A glutamate in a loop of a bacterial metal-binding protein is the landmark of this site, held by the heavy chain of an antibody Fv through both side-chain and backbone hydrogen bonds.

Target: MVHGHEVLHMMEGNNYSTKEGLVQAIISKFGPDERFYTCSAEGMTAEELVDFLEVRGKFMPSGNEDFTVDTTKICNH

Starting Fv: VH: QVQLVQSGAEVKKPGASVKVSCKAFGYTTTKSLIHWVRQAPGQGLEWVGWINPDSGETKYAQKFQGRVTMTRDTSISTAYMELSRLRSDDTAVYYCARLTSFQTPTNPTVWGQGTMVTVSS VL: DIQMTQSPSSVSASVGDRVTIACRASQDVSNYLNWYQQRPGKAPQLLIYAASKLASGVPSRFSGSGSGTDFTLTINSLQPEDFATYYCQQSYDAPLTFGGGTKLEIK

Computed backbone of the complex, before any changes:
């Protein structure tokens, strides 16, 4: 099971046009059967994790209707 | 499928420490965090923290920071919670649990049977 | 920390009744809200996750609703085994927090 921090770090320096594109990038990096957790939630698919991170305000605009991670919102623990 | 079995009841004096064990039995294809939750007599549930039994990573509720230590021994599939500088309001049943925000057949929520810790003079 | 407030703290009801239990979060928790049942002397068991989804093996007489700050657990046609204490719990942010519980008693 992979911590959501690793997904946030994967996003650093990259831009995404859609949540589906981000989900596919997560699947490509960590595998289609991987599950994810955060400090409060666990057992998530890549899609569920992306929804959780969005609701928690972890993304920001990066220009051209793209988005990326808000690096000020990454937990260091 | 998966079962969590905890160590037996403990009676302690104020100022002592207690270490509760939680052994996992059974098979699962999905790794999980081990949470610790306590319940004082006649009261509600209070989250203490979690440990990732693979990495040893921990997260503690601020109330317990500095008094709680969670560890594990992967060779015997056992997680531990140690609470130090005990006081009478630490008297509670302590549960270990696999909690999930998104249940699946292969990652069910499972609770241990609980361990009563009594702190009295 | 996110405070979870349940109401009522207790309710008396008869077999066959419909019971509604409320849970309010001190801030928006989206749908990251669980419901647990705890029978006397036993560990809690998950009933509802993601505010409205039934856990495996839970009878369909249980239902959950709500999003954001206001949530409801509903039990239709109470059975003898449903007399227990019920807790809501948010998983939006750490520390994980529980409601104070609602004790459901036989009238």
């Amino acid at each position: 099971m992979v911590h959501g921090h690793e997904v946030l770090h994967m996003m650093e320096g990259n831009n995404y046009s859609t949540k589906e594109g981000l989900v596919q990038a997560i699947i490509s990096k960590f595998g289609p059967d991987e599950r994810f957790y955060t400090c409060s939630a666990e057992g998530m698919t890549a899609e569920e994790l992306v929804d959780f991170l969005e609701v928690r305000g972890k993304f920001m605009p990066s220009g051209n209707e793209d988005f990326t991670v808000d690096t000020t919102k990454i937990c260091n623990h | 499928q998966v079962q969590l079995v905890q160590s037996g009841a403990e009676v302690k004096k104020p100022g002592a420490s207690v270490k509760v064990s939680c052994k996992a039995f059974g098979y699962t294809t999905t790794k999980s965090l081990i949470h610790w939750v306590r319940q004082a007599p006649g009261q509600g549930l209070e989250w203490v923290g979690w440990i990732n039994p693979d990495s040893g990573e921990t997260k503690y509720a601020q109330k317990f920071q500095g008094r709680v230590t969670m560890t594990r021994d992967t060779s015997i599939s056992t997680a531990y919670m140690e609470l130090s500088r005990l006081r009478s309001d630490d008297t509670a049943v302590y549960y270990c649990a696999r909690l999930t925000s998104f249940q699946t057949p292969t990652n069910p929520t499972v609770w241990g049977q609980g361990t009563m810790v009594t702190v009295s003079s | 920390d996110i405070q979870m407030t349940q109401s009522p703290s207790s309710v008396s009801a008869s077999v066959g009744d419909r019971v509604t239990i409320a849970c309010r979060a001190s801030q928006d928790v989206s749908n990251y809200l669980n419901w647990y049942q705890q029978r006397p002397g036993k560990a809690p068991q998950l009933l509802i996750y993601a505010a409205s989804k039934l856990a495996s093996g839970v009878p369909s007489r249980f239902s959950g609703s709500g999003s954001g700050t206001d949530f409801t657990l509903t039990i239709n046609s109470l059975q003898p085994e449903d007399f227990a204490t019920y807790y809501c719990q948010q998983s939006y942010d750490a520390p994980l927090t529980f409601g104070g519980g609602t004790k459901l008693e036989i009238k």

That glutamate, E42, meets VH S32, L33, H35 and S101. Nearby, VH surrounds target Y37, while VL covers S40 and the helical residues F52, V55 and R56. Binder residues are marked VH or VL, and numbering is sequential along each chain. All structures and binding changes come from computation, not from laboratory measurement. Each variant is compared with the template, the best design so far, and only improvements are carried forward.

## VH N52P

The predicted effect of VH N52P on binding is a large reduction. In CDR-H2, the asparagine hydrogen-bonds to target Y37. Proline cannot make that bond and constrains the backbone, either of which could matter, but the variant gives no reliable pose to inspect.

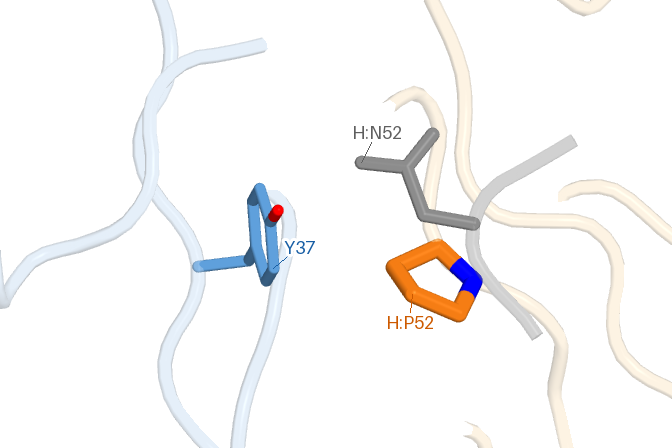
VH N52P beside target Y37, with the old side chain gray, the new one orange and the target blue. The close-ups each come from a single predicted structure, whose polar contacts are dashed; the discussion ignores those that don't recur across predictions.

## VL S91N and Y92F

With VL S91N and Y92F, the modelled association improves, and this variant becomes the template. Both CDR-L3 positions keep their backbone bonds to target S40. Phenylalanine gives up the tyrosine's hydrogen bond to the target V55 backbone but still rests against V55 and R56. These contacts do not explain the gain or assign it to either mutation.

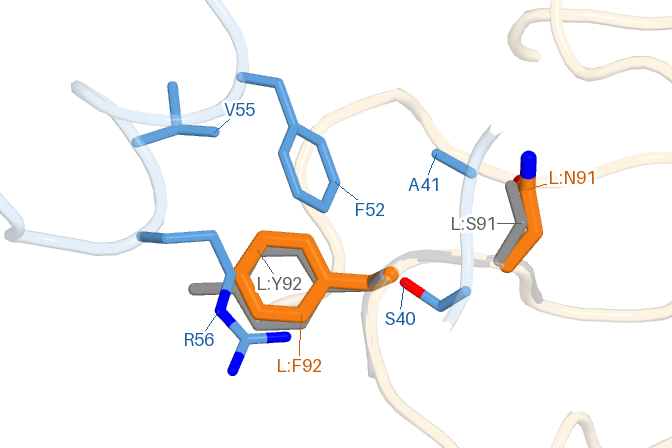
VL S91N and Y92F with target S40, V55 and R56.

## VL N91S and A94L

Together, VL N91S and A94L are predicted to disfavor binding. In the template, VL N91 bonds to target S40 through its backbone and VL A94 lies against C39. Leucine may crowd that spot, but the variant's pose is uncertain and either mutation could be responsible.

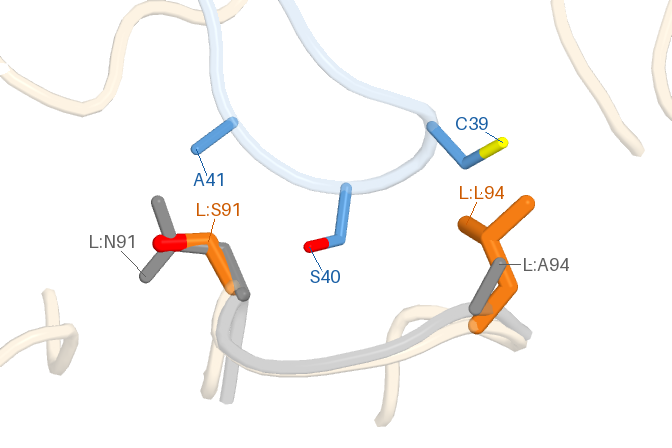
VL N91S and A94L with target C39, S40 and A41.

## VL N91E

Introducing VL N91E leaves the predicted affinity about unchanged, so the template keeps asparagine. The backbone bond to target S40 persists, and the position appears to accommodate a longer, charged side chain.

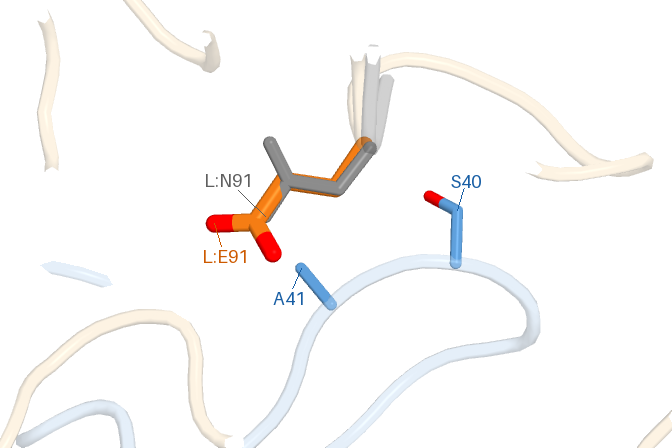
VL N91E with target S40 and A41.

## VH N52Q

Next to the template, the VH N52Q variant is expected to bind worse. Glutamine touches target Y37 but loses the hydrogen bond to it. The amide group is the same, so the extra methylene probably carries it out of bonding position.

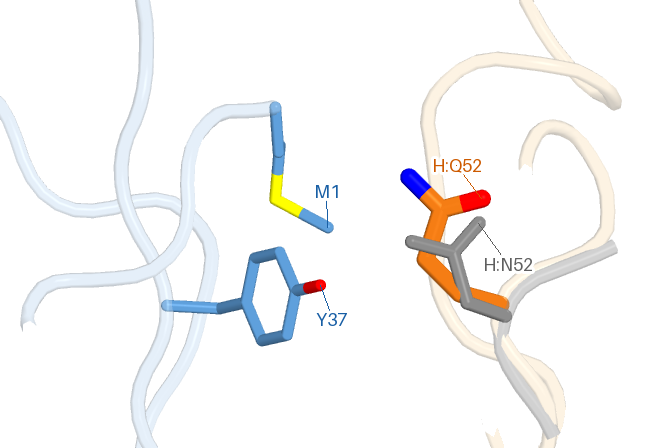
VH N52Q with target M1 and Y37.

## VH L33V and VL L96Y

The computed effect of VH L33V with VL L96Y is a large reduction in binding. In the template, VH L33 nestles among target M1, Y37 and E42, and VL L96 sits against S40. Valine might leave a gap and tyrosine might clash, but no dependable complex emerges and their effects cannot be separated.

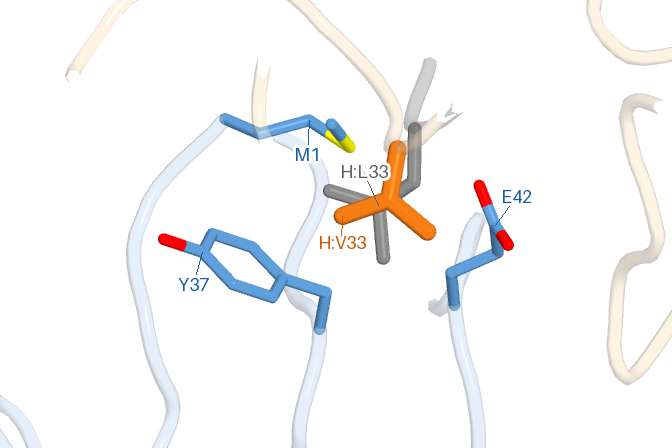
VH L33V laid onto the template's pose, with target M1, Y37 and E42.

## VL F92S

With VL F92S, the modelled association deteriorates. Serine keeps the backbone bond to target S40 and hydrogen-bonds to R56, but the ring's packing against V55 and R56 disappears, as does that of VL D93 against R56. A polar contact apparently cannot replace this buried surface.

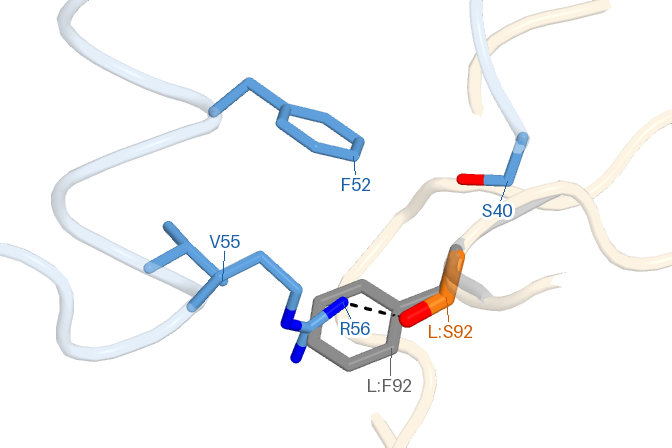
VL F92S with target S40, F52, V55 and R56.

## VL D93Y

VL D93Y, within CDR-L3, is predicted to favor binding and joins the template. The salt bridge to target R56 is lost, but tyrosine still lies against the arginine, and VL F92 now reaches target F52. An aromatic face suits arginine's flat guanidinium group, and the broader packing plausibly outweighs the charge pair.

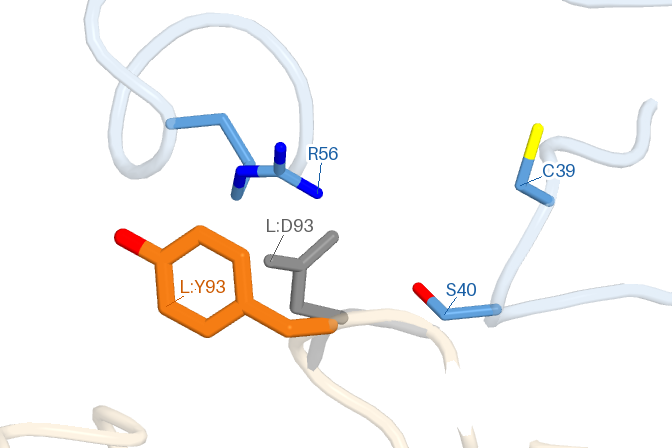
VL D93Y with target C39, S40 and R56.

## VL N91L

Introducing VL N91L decreases the predicted affinity. The backbone bond to target S40 survives, but VL Y32 loses contact with target V55. Since glutamate is tolerated here, leucine's nonpolar branched shape is a likelier cause than its length.

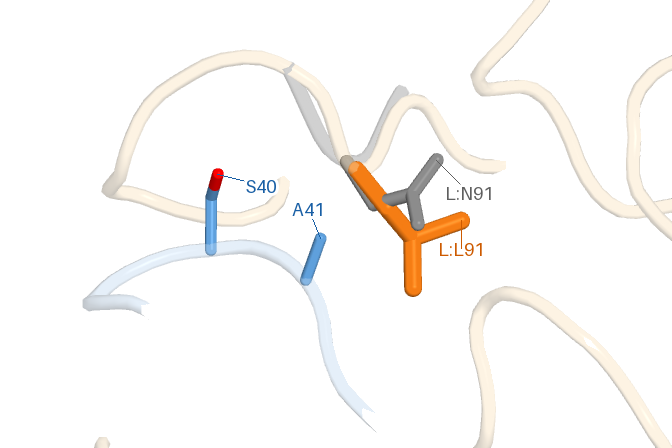
VL N91L with target S40 and A41.

## VL Y32V

Next to the template, the VL Y32V variant is expected to bind far worse. The CDR-L1 tyrosine leans on target F52 and V55. Valine is probably too short to cover this hydrophobic patch, although the variant cannot be placed with confidence.

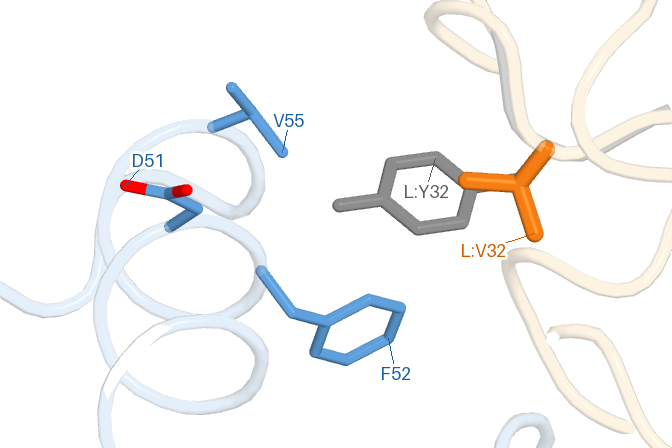
VL Y32V laid onto the template's pose, with target D51, F52 and V55.

## VH S101N

The predicted effect of VH S101N on binding is roughly neutral, and serine stays. In CDR-H3, serine touches target A41 and hydrogen-bonds to the E42 backbone, whereas asparagine only grazes E42. The contacts do not explain why this costs so little.

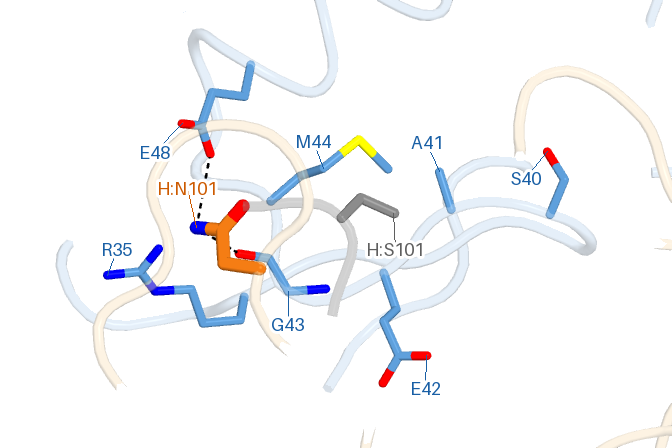
VH S101N with target A41, E42, G43 and M44.

## VH T29F

With VH T29F, the modelled association improves, and the mutation is carried forward. Neither side chain makes lasting contact with the target, and VH S101 stops packing against target A41. Phenylalanine may help shape CDR-H1 from within, an inference that the contacts cannot confirm.

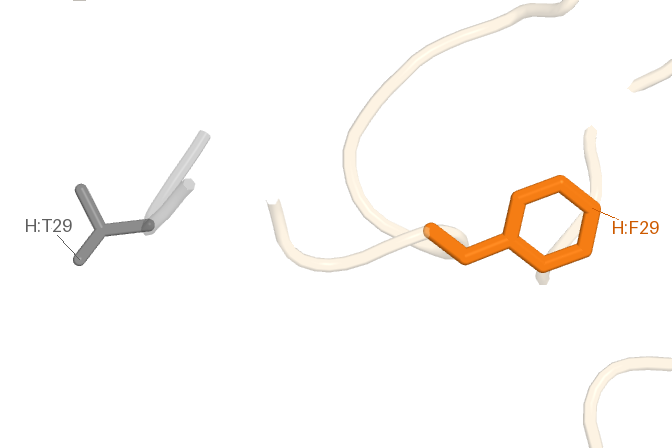
VH T29F, with the old binder laid onto the new pose and no target residue near enough to draw.

## VH K31D

VH K31D, within CDR-H1, is predicted to disfavor binding strongly. Lysine and aspartate alike merely brush target M1, yet VH L33 loses its backbone bond to target E42. The charge reversal may repel that glutamate or shift the loop that holds it.

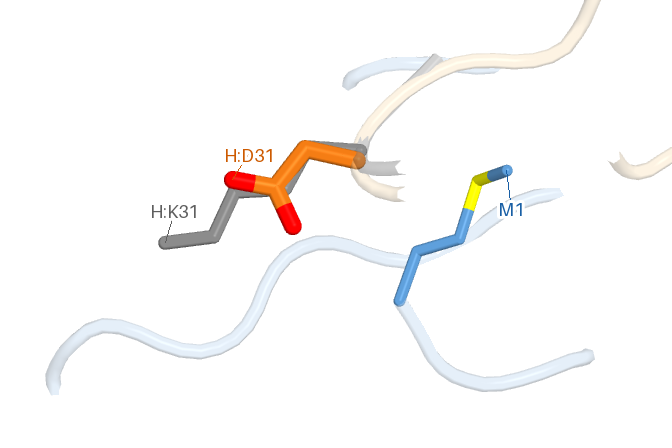
VH K31D with target M1.

## VH S101A

Introducing VH S101A increases the predicted affinity, giving a new template. The hydroxyl's bond to target E42 goes, while the bond between their backbones remains. Elsewhere, the VH L99 backbone now bonds to E42, and VH N107 to the backbone of target G43. The smaller side chain may let CDR-H3 settle more closely.

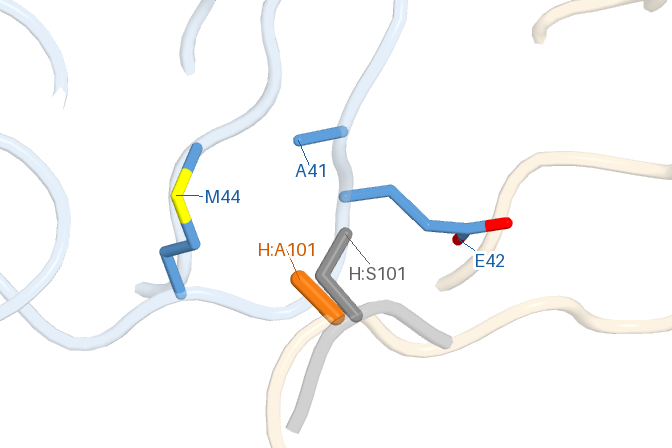
VH S101A with target A41, E42 and M44.

## VL F92Y and A94K

Next to the template, the variant with VL F92Y and A94K is expected to bind far worse, and its pose is unresolved. In the template, VL F92 covers target F52, V55 and R56, and VL A94 abuts C39. Tyrosine fits in the starting complex, so suspicion falls on the long, charged lysine, though it is not tested alone.

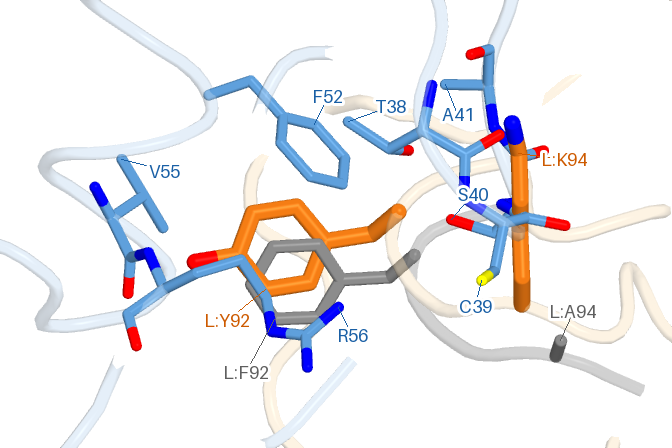
VL F92Y and A94K laid onto the template's pose, with target C39, F52, V55 and R56.

## VL N91S

The computed effect of VL N91S alone is a reduction in binding. Serine keeps the backbone bond to target S40, so the contacts leave the loss unexplained. The result isolates a preference for asparagine over serine, which may have contributed to both earlier paired variants at this position.

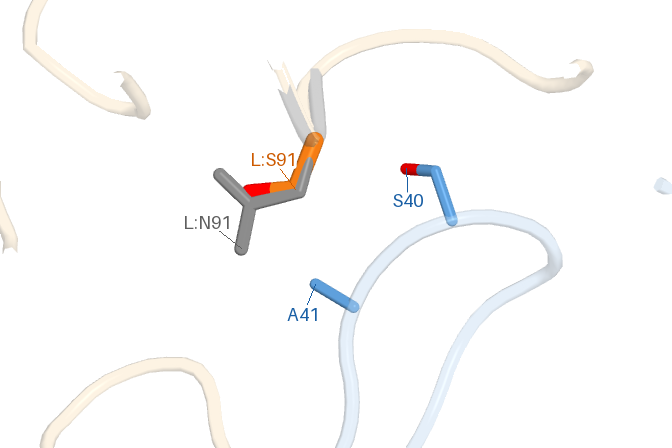
VL N91S with target S40 and A41.

## VH S32Y and N52Y

With VH S32Y and N52Y, the modelled association deteriorates sharply. In the template, VH S32 lightly touches target M1 and E42, while VH N52 meets M1 and bonds to Y37. The large rings may overfill this region, but there is no trustworthy pose and neither can be singled out.

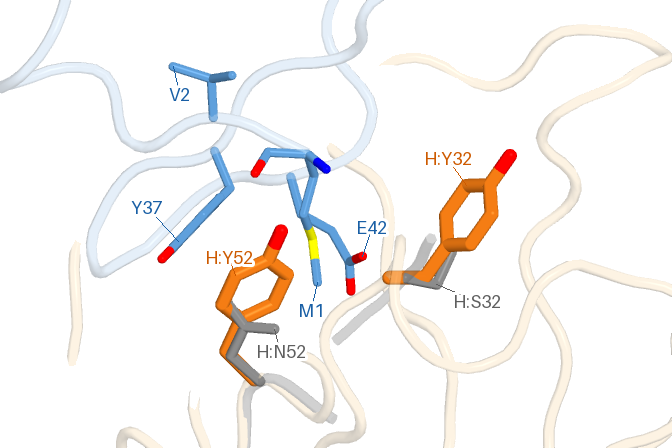
VH S32Y and N52Y laid onto the template's pose, with target M1, Y37 and E42.

## What the target asks of a binder

The best design carries VH T29F and S101A with VL S91N, Y92F and D93Y. It is predicted to bind far better than the starting Fv, through a confidently modelled interface.

Final Fv: VH: QVQLVQSGAEVKKPGASVKVSCKAFGYTFTKSLIHWVRQAPGQGLEWVGWINPDSGETKYAQKFQGRVTMTRDTSISTAYMELSRLRSDDTAVYYCARLTAFQTPTNPTVWGQGTMVTVSS VL: DIQMTQSPSSVSASVGDRVTIACRASQDVSNYLNWYQQRPGKAPQLLIYAASKLASGVPSRFSGSGSGTDFTLTINSLQPEDFATYYCQQNFYAPLTFGGGTKLEIK

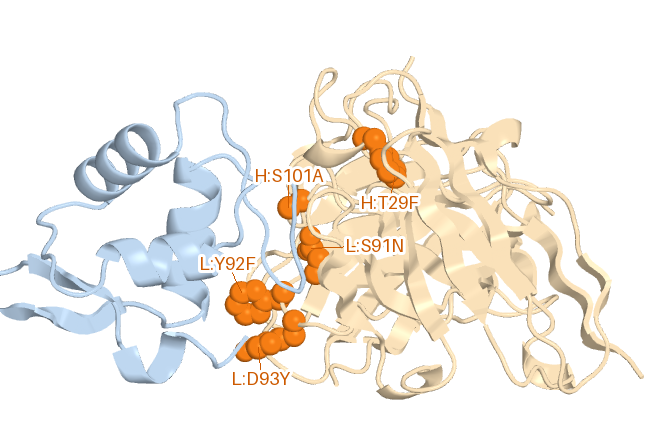
The final complex, with the target pale blue, the binder pale orange and side chains that differ from the start as orange spheres.

Along the target's loop, the predictions favor closely fitted hydrogen bonds. E42 is held by VH H35 and the backbones of VH L33, L99 and A101, with alanine the best residue tried at the last position. Target Y37 is served by VH L33, W50, E57 and the short amide of N52. Target S40 bonds to the backbones of VL 91 and 92, with asparagine or glutamate preferred at 91.

Over the helical residues, the predictions favor aromatic rings: VL Y32, F92 and Y93 across target F52, V55 and R56, even at the price of a salt bridge. VH F102, never varied, covers target M44 and E48, and phenylalanine is also preferred at VH 29, away from the interface.

The predictions argue against proline or glutamine at VH 52, aspartate at VH 31, serine or leucine at VL 91, and small replacements for the rings at VL 32 and 92. Added bulk at VH 32, VL 94 or VL 96 and a shorter side chain at VH 33 also look unfavorable, though that evidence comes only from paired mutations.